A phenylalanine sits in a loop of the target, a bacterial JAB domain-containing protein, just ahead of a run of threonine, valines and proline. This loop formed part of the site for an 80-residue minibinder. All structures and outcomes here were computed, and none was measured.

Target: MPQRSPRRTHVVRAGLVATSIVLVLAGRPEIVQPGERGSAPRAAPLRAGPGRTAAAVPIPVHALVLSEQARRYLELQYRSYPTEFMGCMIGTIERGTVLVERIAPADVEPSRSTRTHVLPTQSCEAAGWSGTVGVVHSHPDGQNCWYLFPGTVVPTSDAASFRMQPYAVDAIMCGDHLVWIGRDMAEEQLSLLEPRSTDASAPAGR

Starting binder: MFKKLLKELKKEARKEVKKAKKKGEDPQILFIEGLEDLGQYIIDNMKDEKDKREFFEKAFKSVYQILKKNGFELNFYFYE

Predicted structure:
């Protein structure tokens, strides 16, 4: 039987902090606007602009383009690793187009790369990858490749992670496609199975 | 209102961080998993998209500050 939504009784293990607070607050939160919100920051601007290159932030991004090397890197890494990998996308930004010229490995200890998460030990810049315009990480099972809960404007943890990073874009490698997002929080998809070479472009609708 | 919700959230976050420190658990994982549950709660209980986003922003910032104050730095490349 398909489940509905997490009920109050479903406070088992996940989300202890948030789940607990929800159960305490009477089931009818104040949905009415609490008033002063200013112009709701719909873009997740990197509140802190920690010294990134001017081209990386606050430029609106409309397109993401991968070089042949970047595309092949993603395909090889995705096939080769059963856990989440992370890469630093190195390139340039021109007129709202992020051009990824190559991808270099992020500094991740093997124990911090599992089937369900990947955590670097330092930023791409600290690892020596100047010119990073975004981070990419993989979802080995191709599941949950989104930055917003489907059909809503509510951010997932991946969107929260991007918000903590200084880059112009972020991307999730999902096998035959990339899901990526810029600072306007509009997620897009980029097919990696272009009609160029692999007949595996059949929608792995698997 | 959001103030009341945020106060309760912060109270619980402080308790969970202290419990995680005593147990030797990594609170980053618990916090990230809690963000997913928070997102689901917001979807189920709030109607106005601006309120959903505003509350998420305030909740996230509040909990992040609590973790940072207790010596944890978060790297949010996390997936289910």
């Amino acid at each position: 039987m398909p489940q509905r939504s997490p009920r109050r009784t479903h406070v088992v293990r996940a989300g202890l902090v948030a789940t607990s607070i929800v159960l305490v607050l009477a089931g009818r939160p104040e949905i009415v606007q609490p008033g002063e919100r200013g112009s709701a920051p719909r873009a997740a601007p990197l509140r802190a602009g920690p010294g990134r290159t001017a081209a990386a932030v606050p430029i609106p991004v409309h397109a993401l383009v991968l070089s042949e090397q970047a595309r092949r890197y993603l395909e090889l890494q995705y096939r080769s690793y059963p856990t989440e990998f992370m890469g630093c996308m190195i390139g340039t930004i021109e007129r709202g187009t992020v051009l990824v010229e190559r991808i270099a490995p992020a500094d991740v200890e093997p124990s911090r790369s599992t089937r369900t998460h990947v955590l670097p030990t330092q930023s791409c810049e600290a690892a020596g990858w100047s010119g990073t315009v975004g981070v990419v990480h993989s979802h080995p099972d191709g599941q949950n490749c989104w930055y917003l809960f489907p059909g809503t404007v509510v951010p997932t943890s991946d969107a929260a992670s991007f918000r903590m990073q200084p880059y112009a874009v972020d991307a999730i490698m999902c096998g035959d496609h990339l899901v990526w997002i810029g600072r306007d929080m509009a997620e897009e998809q980029l097919s990696l199975l272009e009609p160029r070479s692999t007949d595996a472009s059949a929608p792995a609708g698997r | 209102m959001f103030k009341k919700l945020l106060k309760e959230l912060k109270k619980e976050a402080r308790k969970e961080v202290k419990k995680a420190k005593k147990k030797g658990e990594d609170p980053q994982i618990l916090f990230i998993e809690g963000l997913e549950d928070l997102g689901q709660y917001i979807i189920d209980n709030m109607k106005d998209e601006k309120d959903k986003r505003e509350f998420f922003e305030k909740a996230f910032k509040s909990v992040y500050q609590i973790l940072k104050k207790n010596g944890f730095e978060l790297n949010f490349y996390f997936y289910e």

Each mutant was compared with the baseline, the best design up to that point. Mutated residues were always the binder's, and the partners they touched were the target's.

The first mutant had alanine in place of Gly39, which grazed Phe149 and Val154, and phenylalanine in place of Tyr79, which lay against His137 and Asp158. Carrying both, the binder was predicted to bind worse than the baseline. No reliable pose emerged, so crowding by the new methyl could not be distinguished from loss of the hydroxyl.

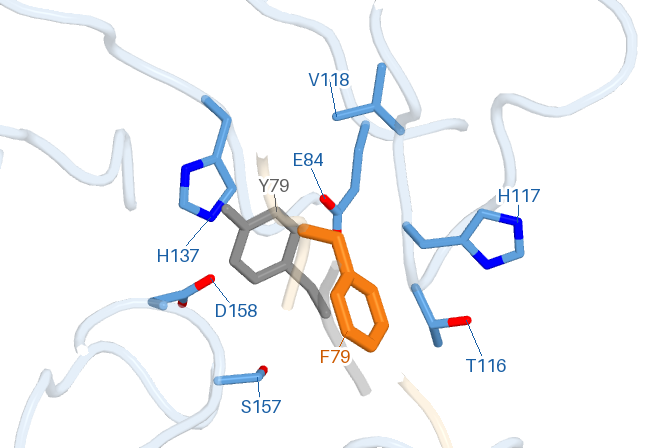
Phenylalanine in place of Tyr79 near target His137 and Asp158, with the old side chain gray, the new one orange and target residues blue. Throughout, dashed lines are the polar contacts of just the one model drawn; the text goes by what most predictions agree on, which may be fewer bonds.

Next came glutamate in place of Tyr41, which brushed Pro29, and alanine in place of Glu57, which formed a salt bridge with Arg163. With these in place, the binder underperformed the baseline in prediction. Its pose was uncertain, though alanine could not have kept the bridge.

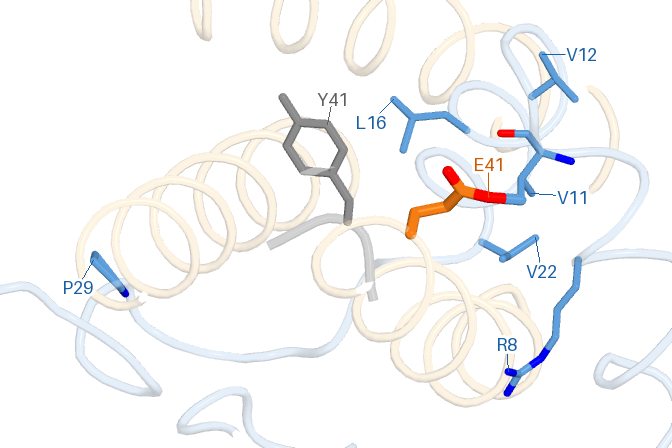
Glutamate in place of Tyr41, near target Val22 and Pro29.

Isoleucine in place of Leu9, arginine in place of Ile43 and tryptophan in place of Asp51 came together. The old residues touched, respectively, Ile21, the Phe149/Thr152/Val154 patch and Gln33. The computed binding call was a loss. There was no dependable pose, but a charged arginine may have suited that largely nonpolar patch poorly.

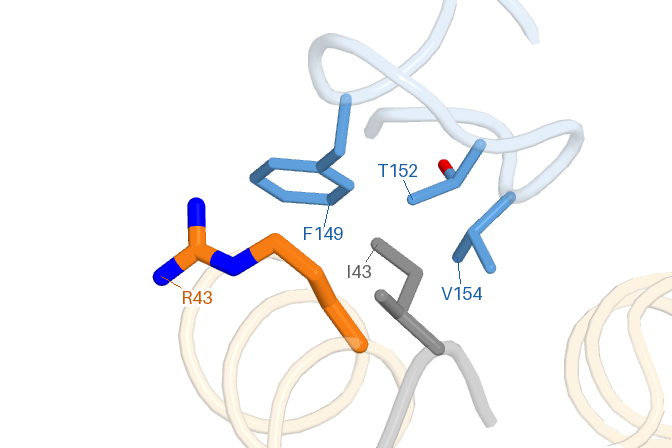
Arginine in place of Ile43, by target Phe149, Thr152 and Val154.

Another mutant had leucine in place of Lys52, which rested on Val154, and histidine in place of Phe56, which rested on Pro155. Once these were introduced, the predicted interaction weakened. Without a trustworthy pose, the cause remained open.

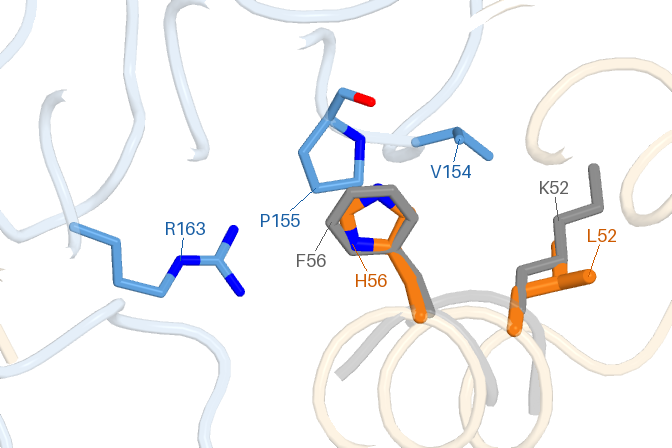
Leucine in place of Lys52 and histidine in place of Phe56, near target Val154 and Pro155.

Phenylalanine in place of Gln40, which lacked a steady partner, accompanied tyrosine in place of Glu57, the partner of Arg163, and methionine in place of Phe60, which touched Ala160 and Met164. Carrying all three, the binder was expected to bind like the baseline, which stayed. Phe40 reached Arg7, His10 and Phe149, Tyr57 lay against Pro155 and Arg163, and Met60 kept the old partners. New packing perhaps offset the lost salt bridge.

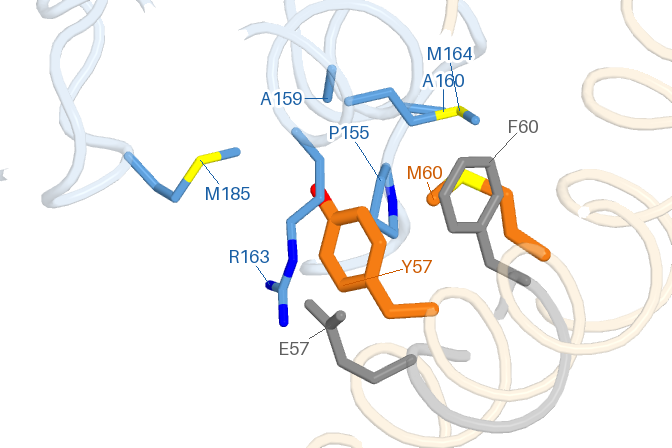
Tyrosine in place of Glu57 and methionine in place of Phe60, near target Pro155, Arg163 and Met164.

Phenylalanine in place of Tyr41 came with valine in place of Ile43 and arginine in place of Glu80. The old residues grazed Pro29, covered the Phe149 patch and grazed Thr116, respectively. With these in place, the binder far outperformed the baseline in prediction and replaced it. In a shifted pose, Phe41 met Val22 and Leu25, Val43 kept the patch, and the Arg80 backbone hydrogen-bonded to His139 and Asp158. Better nonpolar packing and removal of an acid near Asp158 were both plausible causes.

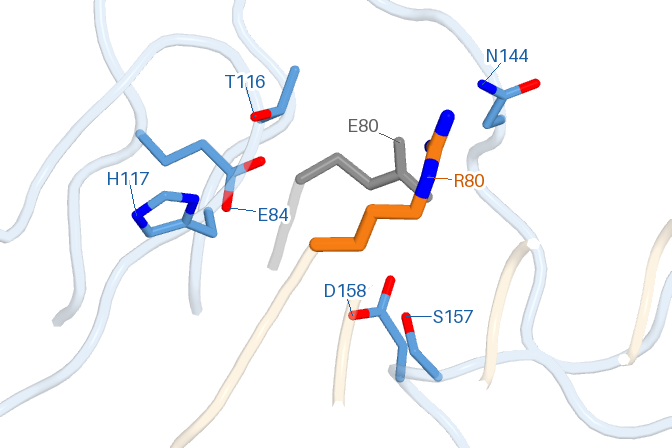
Arginine in place of Glu80, near target Thr116 and Asp158.

Phenylalanine in place of Met46, which had no regular contact, was paired with histidine in place of Tyr77, which touched Pro120, Ser123 and Gln165. The predicted binding call was no change, and the baseline stood. Phe46 found no partner and His77 only skimmed Ser123 and Gln165, suggesting that the tyrosine's full packing was dispensable.

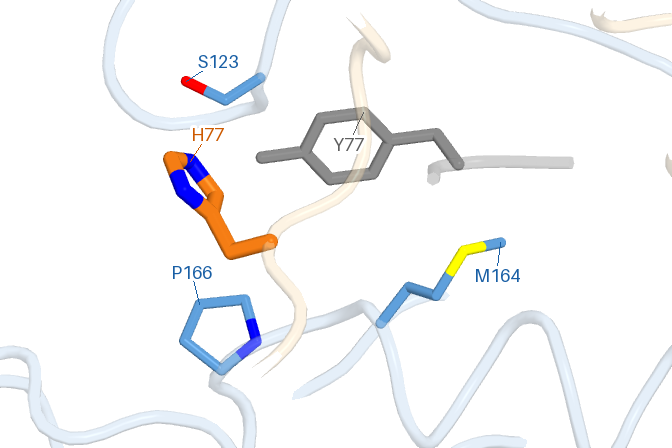
Histidine in place of Tyr77, near target Ser123 and Met164.

Then came arginine in place of Gln40, now against Phe149, and tyrosine in place of Phe56, against Pro155. Once both were introduced, the modelled interaction strengthened, and this mutant became the baseline. Each position kept its partner, while binder Phe78 gained contact with target His117. Arginine can stack on aromatic rings and tyrosine retains a ring for proline, but neither mutation was tested alone.

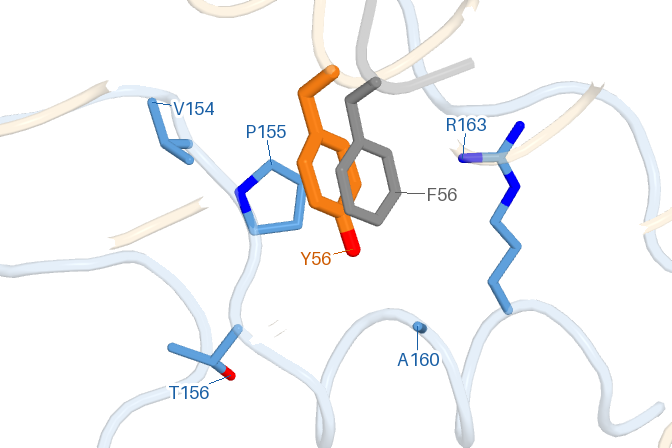
Tyrosine in place of Phe56, by target Pro155 and Arg163.

Asparagine in place of Phe60, which covered Ala160, Arg163 and Met164, came with leucine in place of Lys61, whose positive charge lay near Arg163. Carrying this pair, the binder was predicted to bind far worse than the baseline. Asn60 hardly reached Ala160, and Leu61 had no steady partner. Losing a large hydrophobic side chain probably outweighed any relief of repulsion.

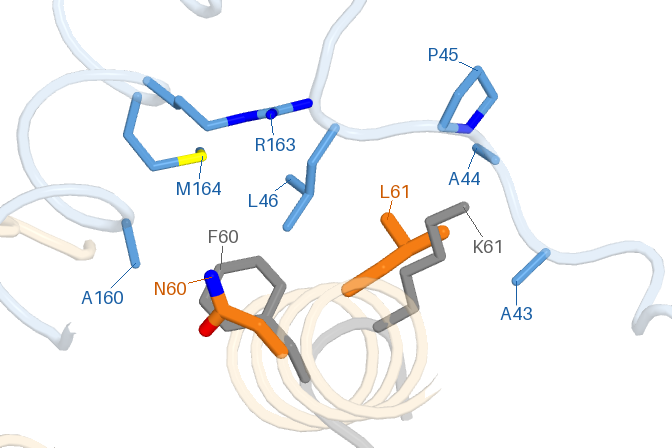
Asparagine in place of Phe60 and leucine in place of Lys61, near target Ala160, Arg163 and Met164.

The next mutant had aspartate in place of Glu16, which skimmed Arg13, and glutamine in place of Arg80, whose backbone bonded to His139 and Asp158. With these in place, the binder outperformed the baseline in prediction, and both were carried forward. Asp16 had no steady contact. Gln80 kept the backbone bonds and added a hydrogen bond to Ser157, which binder Ile32 now also touched. Either new contact may have helped.

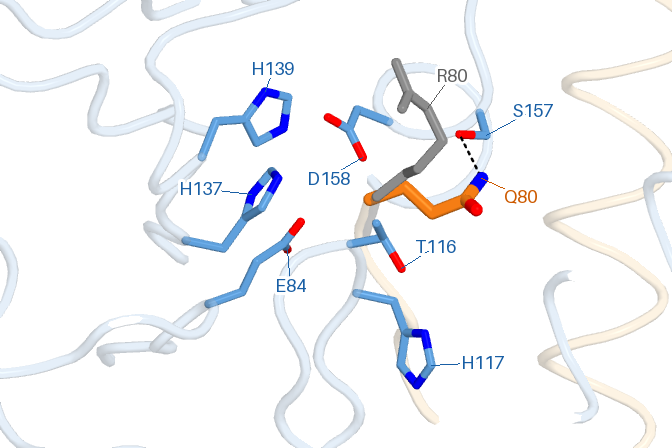
Glutamine in place of Arg80, by target His139, Ser157 and Asp158.

Glutamate in place of Asp16, which was without a partner, joined leucine in place of Ile32, which lay on Ser157. The computed binding call was no change, so neither was kept. Glu16 grazed Ser20 and Leu32 still met Ser157, suggesting that either aliphatic shape served.

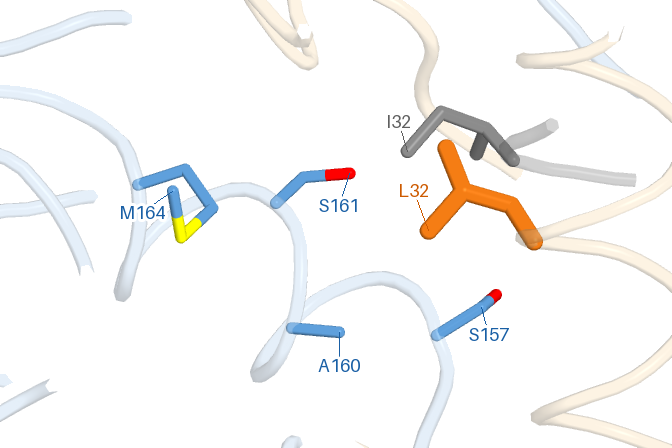
Leucine in place of Ile32, near target Ser157 and Ser161.

Histidine in place of Tyr77 returned, with proline in place of Phe78. The tyrosine now nestled among Met86, Pro120, Ser123, Val135, Gln165 and Tyr167 and bonded to the Cys124 backbone. The phenylalanine touched His117 and Leu119, its backbone bonding to Ser161. Once these were introduced, the predicted interaction persisted about unaltered, leaving the baseline as it was. His77 moved to Met164 and Gln165, Pro78 kept Leu119 and Ser161, and binder Phe76 took over target Pro120 and Ser123. The tail apparently compensated by rearranging.

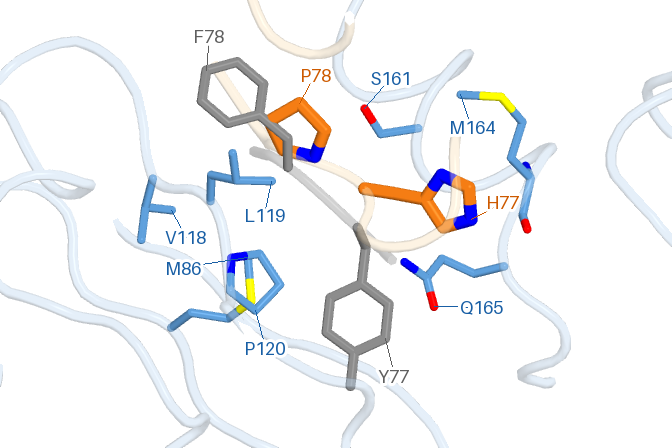
Histidine in place of Tyr77 and proline in place of Phe78, near target Leu119, Met164 and Gln165.

A related mutant combined asparagine in place of that nestled Tyr77, proline in place of Phe78 by His117 and Leu119, and phenylalanine in place of the unengaged Met46. Carrying these, the binder was expected to bind worse than the baseline. It took a different pose, with Pro78 on Arg163 and no steady partner for Phe46 or Asn77. Since the other two mutations had been tolerated elsewhere, the missing ring at 77 was the likeliest cause.

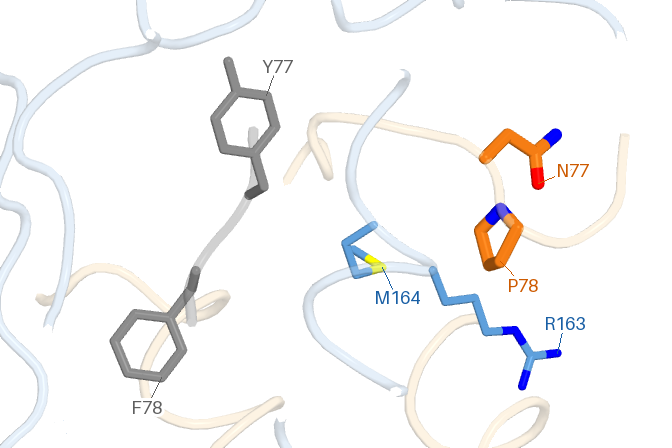
Asparagine in place of Tyr77 and proline in place of Phe78, near target Arg163 and Met164.

Aspartate in place of Glu36, which touched Phe149 and hydrogen-bonded to Ser157, came with alanine in place of Leu74, which brushed Met164. With both in place, the binder underperformed the baseline in prediction. Ala74 still brushed Met164. Asp36 kept the bonds but lost Phe149, and binder Arg53 let go of target Val153 and Pro155. The shorter acid may have pulled the binder out of position.

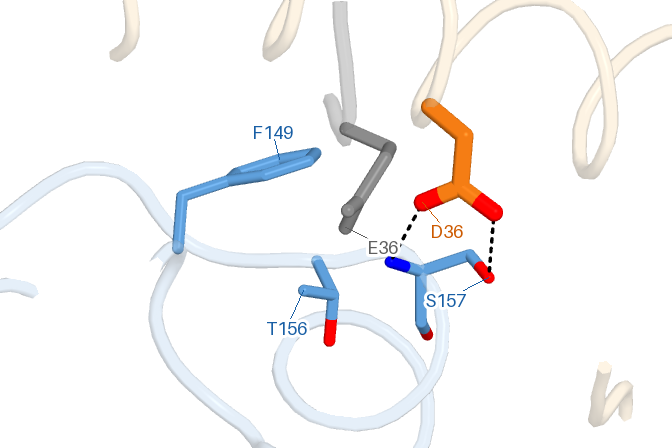
Aspartate in place of Glu36, by target Phe149 and Ser157.

Leucine in place of Lys19, which had no lasting contact, accompanied alanine in place of Glu57, still bridged to Arg163. The predicted binding call was a large loss. Neither new residue engaged the target, and binder Phe60 also lost Arg163. Both mutants with Ala57 had now fared worse while one with Tyr57 had held level, suggesting a need to reach that arginine.

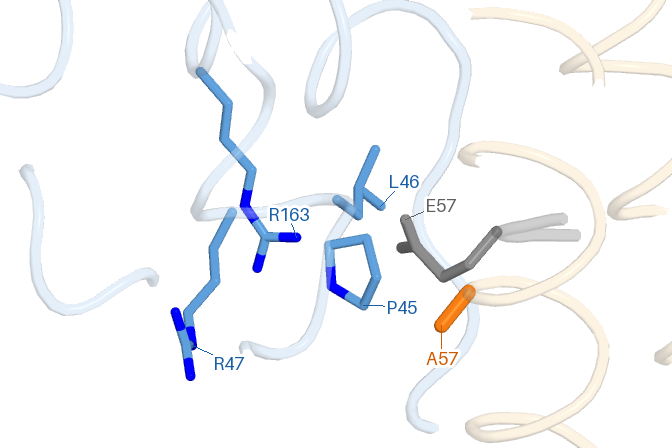
Alanine in place of Glu57, near target Arg163.

Lysine in place of the unengaged Asn45 came with tyrosine in place of Phe60, on Arg163, and tyrosine in place of Phe78, on His117 and Leu119. Once these were introduced, the modelled interaction stayed about the same, as did the baseline. Lys45 found no partner, Tyr60 added Leu25, and Tyr78 added a hydrogen bond to His117. The retained rings probably mattered more than the hydroxyls.

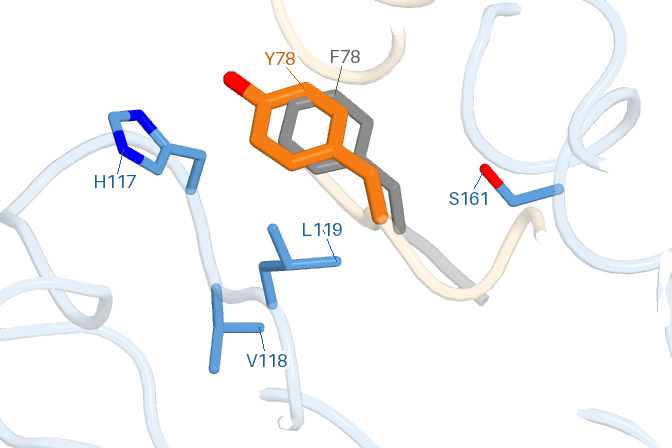
Tyrosine in place of Phe78, by target His117 and Leu119.

Phenylalanine in place of Met46, still without a partner, was paired with arginine in place of Gln80, which bonded to Ser157, His139 and Asp158. Carrying both, the binder was predicted to bind like the baseline, and neither was kept. Phe46 reached Ile31, while Arg80 held only the backbone bonds to His139 and Asp158. The Ser157 bond thus seemed replaceable.

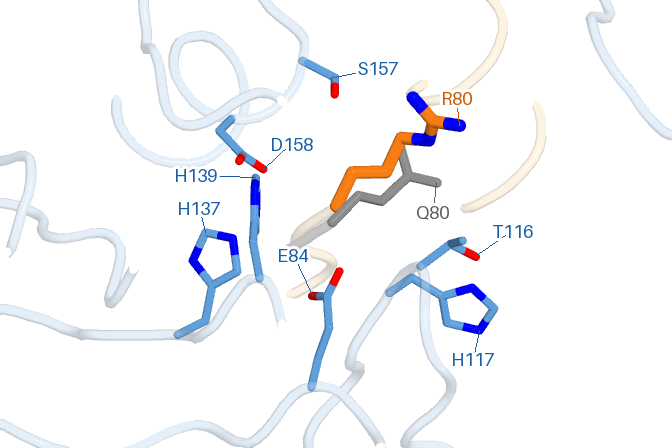
Arginine in place of Gln80, by target His139, Ser157 and Asp158.

The best design overall was the mutant that introduced Asp16 and Gln80, which also carried Arg40, Phe41, Val43 and Tyr56. It was predicted to bind far better than the start, with a confidently modelled interface.

Final binder: MFKKLLKELKKEARKDVKKAKKKGEDPQILFIEGLEDLGRFIVDNMKDEKDKREFYEKAFKSVYQILKKNGFELNFYFYQ

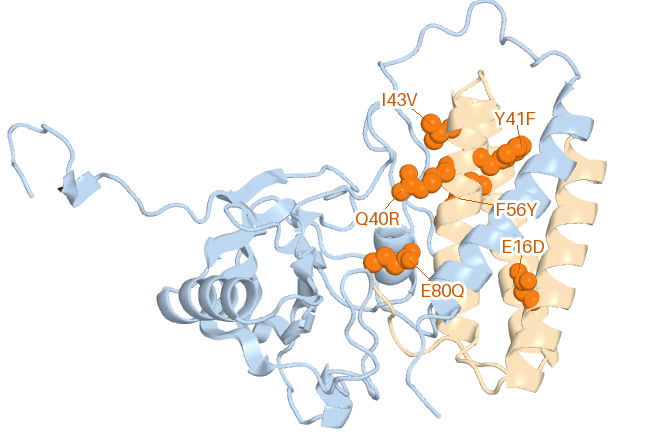
The final complex, with the target pale blue, the binder pale orange and side chains that differ from the start as orange spheres.

The predictions favored covering the target's Phe149 loop with a small hydrophobic residue at binder position 43, arginine at 40 and an aromatic ring at 56 against Pro155. They also favored phenylalanine at 41 by target Val22, and glutamate at 36 spanning target Phe149 and Ser157. Target Arg163 was best served by a long side chain at 57, such as glutamate, and a bulky, largely nonpolar one at 60. In the binder's tail, the preferred arrangement had a ring at 77, Tyr79 bonding to target Val118 and Asp170, and glutamine or arginine at 80 with its backbone on target His139 and Asp158.

Because mutations always came in groups, the cautions remained inferences. The predictions most strongly disfavored mutants with alanine at 57 or asparagine at 60, and also argued against aspartate at 36, asparagine at 77 and, less certainly, charge at 41 or 43.